Fitting a nanobody to an L,D-transpeptidase

A binder for this gammaproteobacterial L,D-transpeptidase faces a mixed surface. Strands bearing tyrosines and small nonpolar residues lie beside charged side chains and exposed backbone, so it must cover the hydrocarbon while finding partners for the polar groups it buries. All structures and outcomes here are computed predictions, not measurements.

The target sequence is MKKTLSVLVKMSLFLSASSLAIPLDAAQSKHPKHHKSSVSASIPAEGRKVFIFNPRSLNWSIYGANGKLVRSGKAVGGKGYCPDVKRACRTPVGAYAIYHKEGPHFISSKYPLPRGGASMPWAMFFYKGFAIHGSNEMPGHHASHGCIRVYPNDARWMSGTLPVGTKVVVKSY

The starting nanobody is QVQLQESGGGLVQAGGSLRLSCAVSGIIYGFNLVYWYRQAPGKQRELVAIIIGEDGAGYADSAKGRFTISRDNTKNTVYLQMDNLKPEDTAVYYCNAGDIFSDYWGQGTQVTVSS

Backbone model:
Amino acid sequence: MKKTLSVLVKMSLFLSASSLAIPLDAAQSKHPKHHKSSVSASIPAEGRKVFIFNPRSLNWSIYGANGKLVRSGKAVGGKGYCPDVKRACRTPVGAYAIYHKEGPHFISSKYPLPRGGASMPWAMFFYKGFAIHGSNEMPGHHASHGCIRVYPNDARWMSGTLPVGTKVVVKSY
Amino acid sequence: QVQLQESGGGLVQAGGSLRLSCAVSGIIYGFNLVYWYRQAPGKQRELVAIIIGEDGAGYADSAKGRFTISRDNTKNTVYLQMDNLKPEDTAVYYCNAGDIFSDYWGQGTQVTVSS
């Protein structure tokens, strides 16, 4: 019985035909940017921790000194207008830094008007009387007099993680 | 463009004082926030103090009670008053300012504290 062994050289794959354009052009929604996934995985390294508040997407993000994202979550900032003081009370756009921190039982001496007494657990002051602090009042819209509200567990973690000198960025509305 | 220039460093004996200056040119949102850092040979750069706005001041633990950060807006200058200096304070001192998108460093000024 004779069988010649034929060595089959495998030919490289041929180009597959491209599929035609999808007819799904109708109603192609252009709403990809309205949610929290706007948080970048990295920023240029600054050699210090950076807290970023994005008032358009109602979130915070924290970057390590190396510029890598550490954590993100929900944030609520100052209202466009505050009826009790009859003026704009947006959290001001800019670059700031945590300069002073308070403990879990800190209370505002100013709000609610006129006597204060609002709870501000783990307040991290970054500009004038503005602070990042814990709050259970976290609506889907800006609601403070300018402070950046975060969930209480996030504020506790931030207080243990963000030293004085942490950069605080408030992005454009 | 924002530019920063430190001055006021030098040689001082332990227990002495120095005042560092950071002259800032170019005015943007980032001038509102100025840091002082230092770096000793073979060590990482570390925070010393920050100033934000007119009177928001913060300090590293190593600086509390001995150093005071201040500003003079008529001169666009930030100061670091350093009192009761120790040999451990020997370093190059840098000022830093930035805005949301940019970060600016001075060239540094040497502080040397002899025992």

Numbering runs sequentially along each chain, without antibody conventions. Each mutant is built on and compared with the best design so far, called the reference.

Modelled first, G58S looks like a large downgrade. This CDR2 glycine only grazes target Y99 and V164, and with serine the model finds no convincing complex. There may be little room for a side chain in this arrangement.

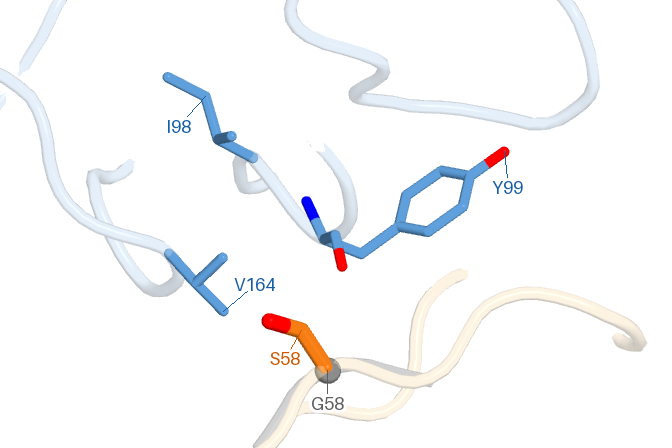
G58S overlaid on the reference pose near target I98, Y99 and V164, with the old side chain gray, the new one orange and target residues blue. Throughout, dashed lines are the polar contacts of just the one model drawn; only those that persist from model to model count as bonds in the text.

The I50M+N96D mutant is predicted to bind far more weakly than the reference. I50, in CDR2, rests against target A97, Y99 and G165, while N96, in CDR3, hydrogen-bonds to target R48. The mutant has no reliable pose, and neither edit can be singled out.

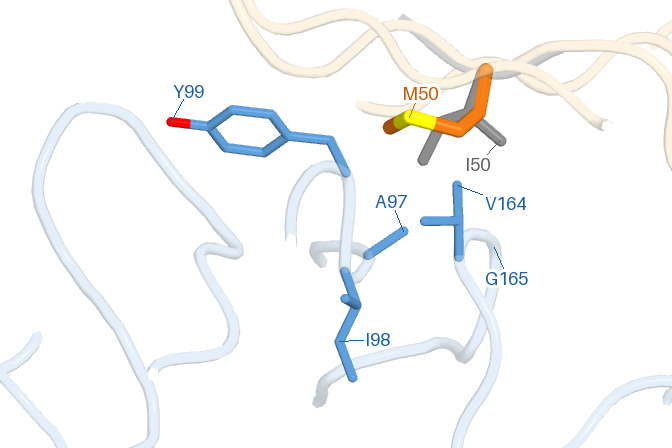
I50M overlaid on the reference pose near target A97, Y99 and G165.

Y35W+N96D makes predicted binding much weaker. Y35, in CDR1, lies against target R48, A97 and G165 and hydrogen-bonds to the G165 backbone. Tryptophan is bulkier and lacks the hydroxyl, but N96D shares the suspicion for the unsettled pose.

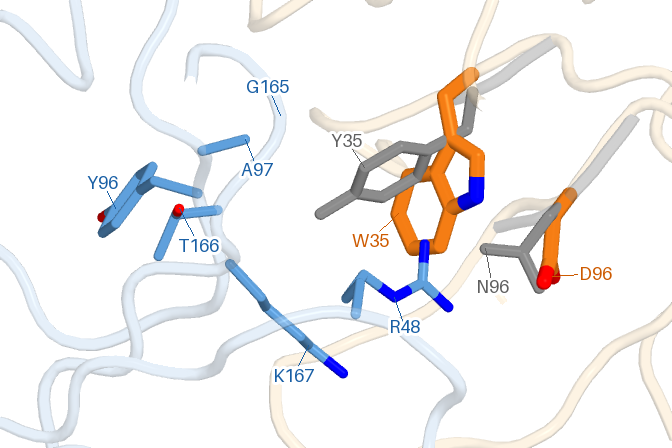
Y35W+N96D overlaid on the reference pose near target R48, A97 and G165.

In silico, N96F is a large step down, with no credible pose. A phenyl ring cannot replace the amide's hydrogen bond to target R48 and may crowd it.

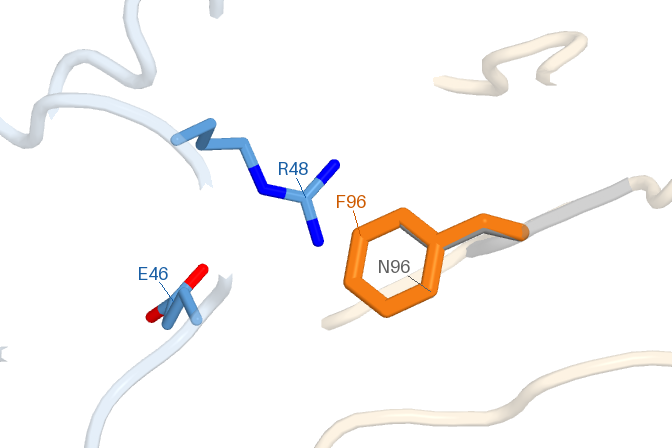
N96F overlaid on the reference pose near target E46 and R48.

Set against the reference, G56L is a far stronger predicted binder. The CDR2 glycine merely brushes target Y99, whereas leucine reaches Y127 and K128, and binder L33 gains contact with target K167. Leucine probably fills vacant space against the aromatic ring and the lysine's hydrocarbon stem. This mutant becomes the reference.

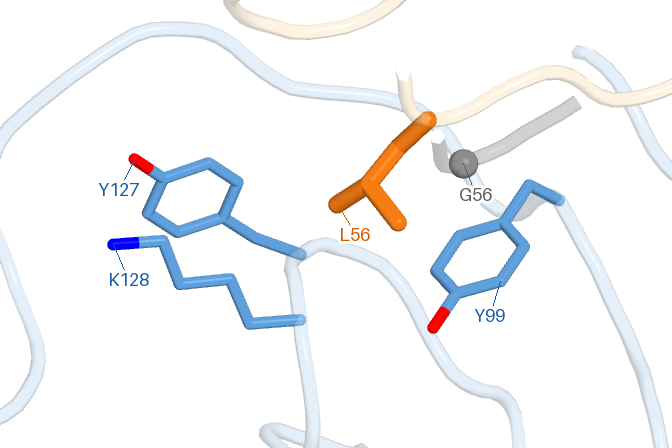
G56L with target Y99, Y127 and K128.

N96E sharply weakens predicted binding. Trading a hydrogen bond to target R48 for a salt bridge seems attractive, yet no dependable pose emerges. Taken with the phenylalanine and aspartate mutants, this suggests a need for a small neutral amide, perhaps because target E46 is also near.

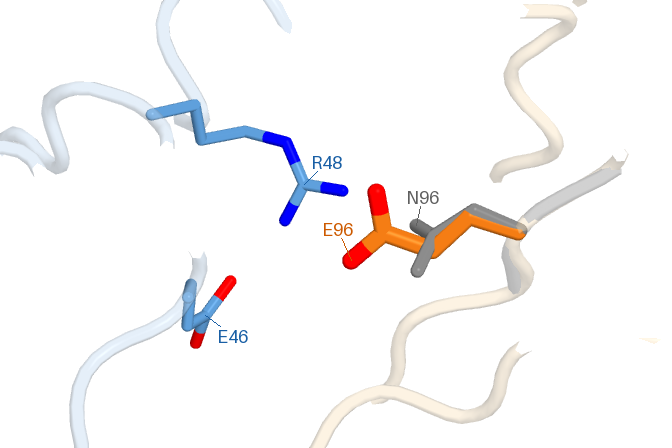
N96E overlaid on the reference pose near target E46 and R48.

F101M looks like a wash in the model. Neither side chain at this CDR3 position touches the target consistently, which may explain the indifference. Binder I50 exchanges target Y99 for A97 and V164, and the reference stays.

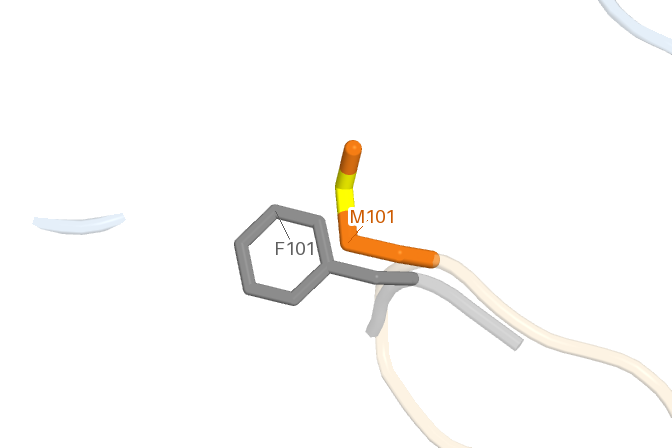
F101M, with the old binder overlaid on the new pose and no target residue close enough to draw.

The I52F mutant is computed to be a far weaker binder. In CDR2, I52 nestles among target Y96, A97, Y99 and Y127. Phenylalanine yields no trustworthy pose, so this aromatic patch probably favors a compact branched partner over another ring.

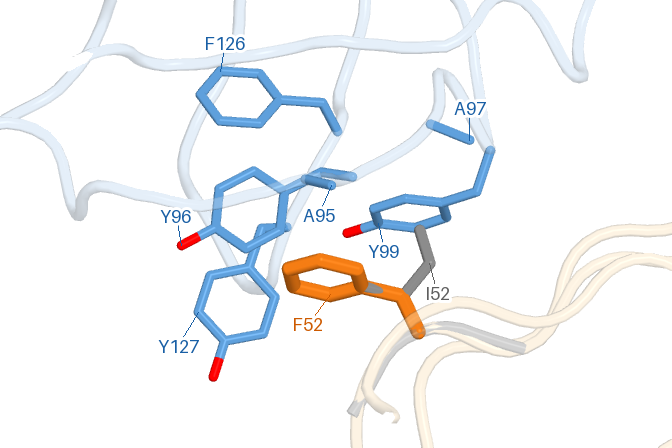
I52F overlaid on the reference pose near target Y96, A97, Y99 and Y127.

S102E makes modelled binding much weaker. The CDR3 serine only skims target K167, and glutamate, despite its complementary charge, leaves the complex without a settled pose. The contacts do not explain why.

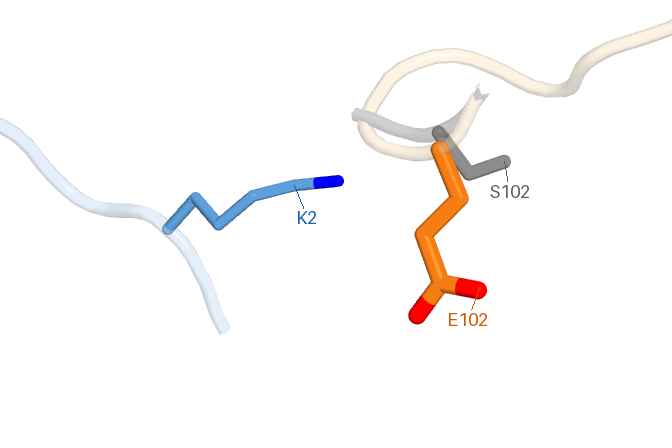
S102E overlaid on the reference pose near target K2.

Checked computationally, I52T+I100V is a large downgrade, again without a reliable pose. Threonine puts a hydroxyl into the target's tyrosine patch, and valine shortens the CDR3 side chain covering target G94 and V169. Either could cost nonpolar contact.

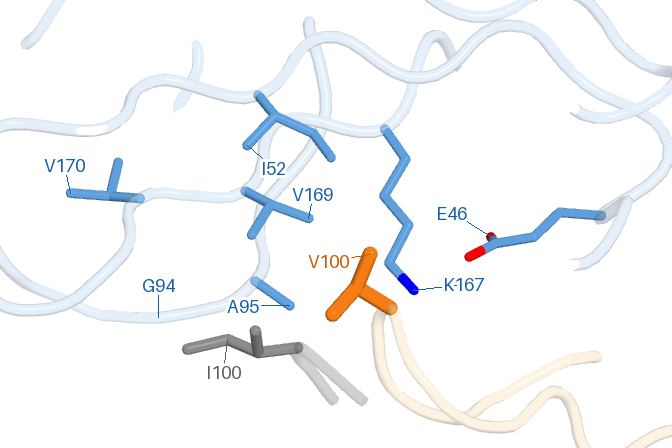
I100V overlaid on the reference pose near target G94, A95 and V169.

Compared with the reference, D103T is a stronger predicted binder. The CDR3 aspartate forms a salt bridge with target R48 but also sits against the like charge of E46. Threonine keeps the E46 contact and gives up the bridge, suggesting that the repulsion outweighed the attraction. Binder I50 also moves from target Y99 to A97. The edit is carried forward.

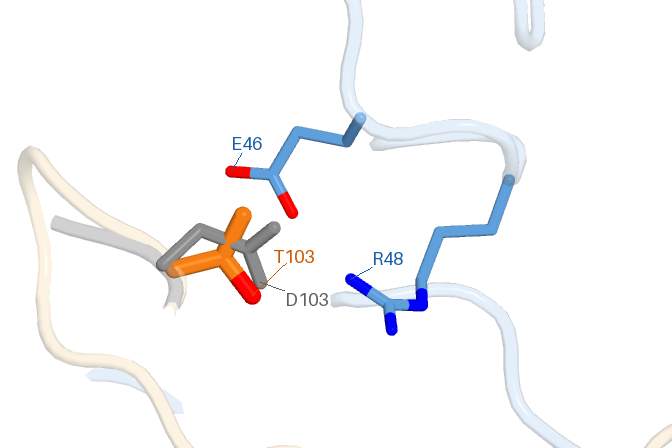
D103T near target E46 and R48, with the old binder overlaid on the new pose.

T103N leaves predicted binding about the same. Asparagine still touches target E46 and adds a hydrogen bond to R48, while the backbone of binder S102 bonds to target K167. These bonds bring no clear gain, so shedding the charge seems to be what matters. Threonine stays.

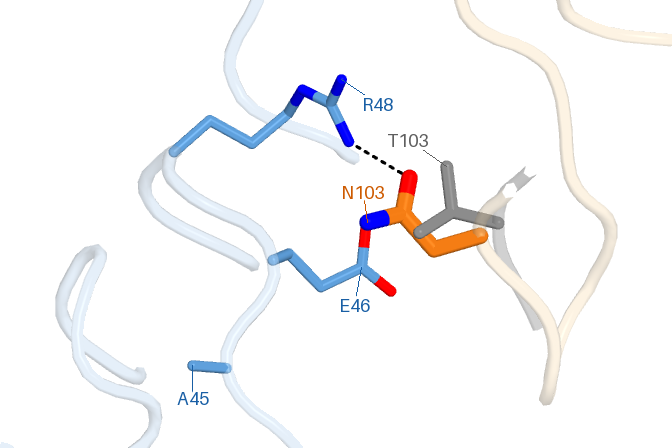
T103N with target A45, E46 and R48.

In the model, Y35H is a large step down. Tyrosine's packing against target R48, A97 and G165 disappears, along with its backbone hydrogen bond. Histidine holds no steady contact and the nanobody docks differently, plausibly because the shorter side chain cannot span the gap.

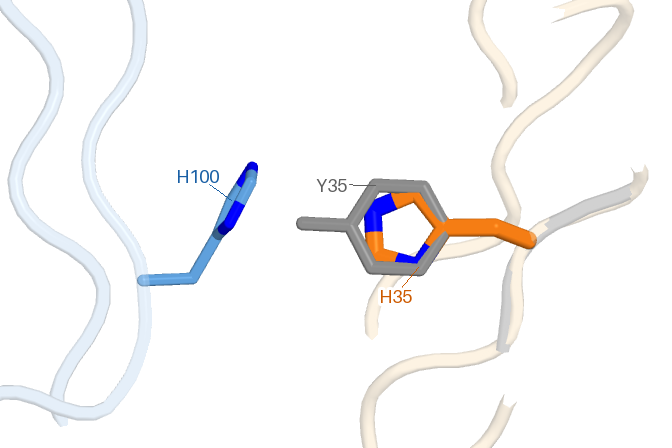
Y35H near target H100, with the old binder overlaid on the new pose.

The I50T mutant is expected to bind far more weakly than the reference. Isoleucine now leans on target A97 and V164, whereas threonine scarcely reaches A97. The pose shifts and binder I100 loses target V169, so a smaller, more polar residue here appears to unsettle distant packing too.

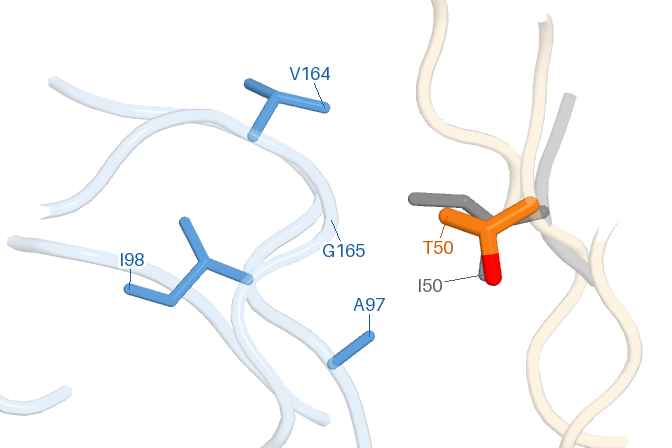
I50T with target A97, V164 and G165.

Y35W+G98R makes predicted binding much weaker. In a different pose, tryptophan loses the tyrosine's contacts and only grazes target H100. Arginine, replacing a CDR3 glycine that brushed target A95, finds no lasting partner. Neither edit is isolated, though every mutant lacking Y35 has fared badly.

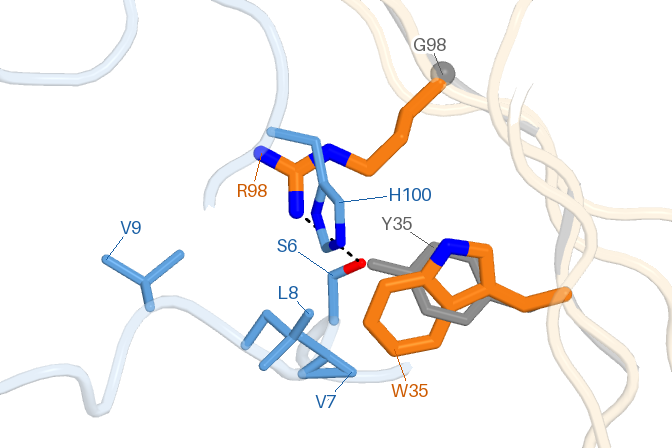
Y35W+G98R near target V7, L8 and H100, with the old binder overlaid on the new pose.

Evaluated in silico, L56I+G58S looks like an upgrade. Leucine touches target Y99 and Y127 in the reference, and isoleucine adds K128. Where glycine barely met Y99, serine packs against it and hydrogen-bonds to its backbone. The pose shifts: binder S102 and T103 gain hydrogen bonds to target K167 and R48, while binder L47 and I50 release target V164 and A97.

G58S alone was strongly unfavorable in the starting design, so its effect appears to depend on context, perhaps on the side chain at 56. Credit belongs to the pair, and both edits enter the reference.

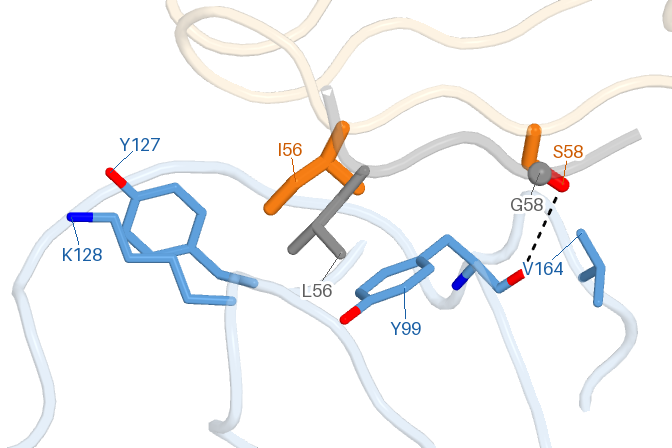
L56I+G58S with target Y99, Y127, K128 and V164.

Against this reference, I56D is a far weaker predicted binder. Aspartate forms a salt bridge with target K128 but abandons the packing on Y99 and Y127. As the pose shifts, binder I52 loses target A97 and Y99, and S58 loses its hydrogen bond. New contacts from binder R45, L47 and I50 do not compensate. An exposed ion pair seems a poor substitute for covering the tyrosines.

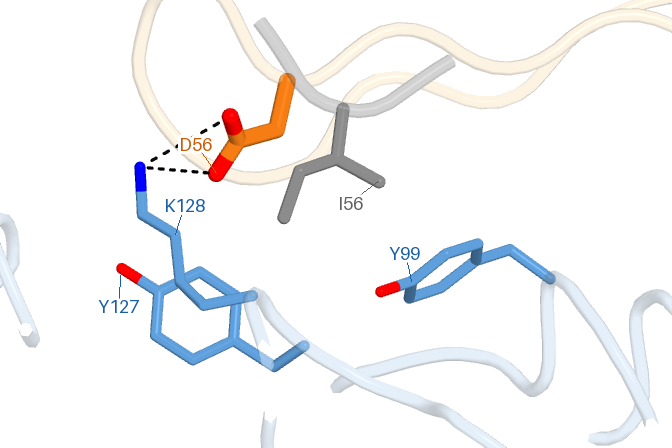
I56D with target Y99, Y127 and K128.

The best design overall is therefore G56I+G58S+D103T, predicted to bind far better than the start and modelled with a confident interface.

Its sequence is QVQLQESGGGLVQAGGSLRLSCAVSGIIYGFNLVYWYRQAPGKQRELVAIIIGEDIASYADSAKGRFTISRDNTKNTVYLQMDNLKPEDTAVYYCNAGDIFSTYWGQGTQVTVSS

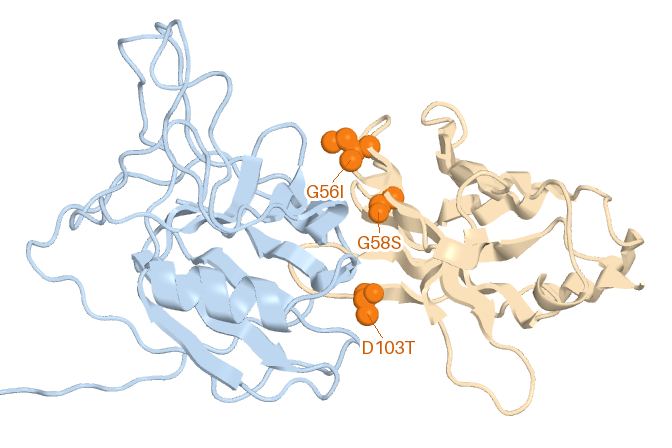
The final complex, with the target pale blue, the binder pale orange and side chains that differ from the start as orange spheres.

The predictions favor branched nonpolar side chains over the target's tyrosines: isoleucine at binder 52, and isoleucine or leucine at 56. Serine at 58 can reach the backbone of target Y99, but is favored only in the later design with I56. Binder Y35 is best kept for its packing and its bond to target G165. So is I50, although its direct contacts fade in the final pose. Binder L33 and I100 cover further surface around target Y96 and V169.

Around target R48 and E46, the predictions favor neutral polar partners: binder Y37, N96, and threonine or asparagine at 103. They disfavor acids at binder 56, 96, 102 and 103, even with a positive target residue nearby, as well as phenylalanine at 52 or 96 and threonine at 50.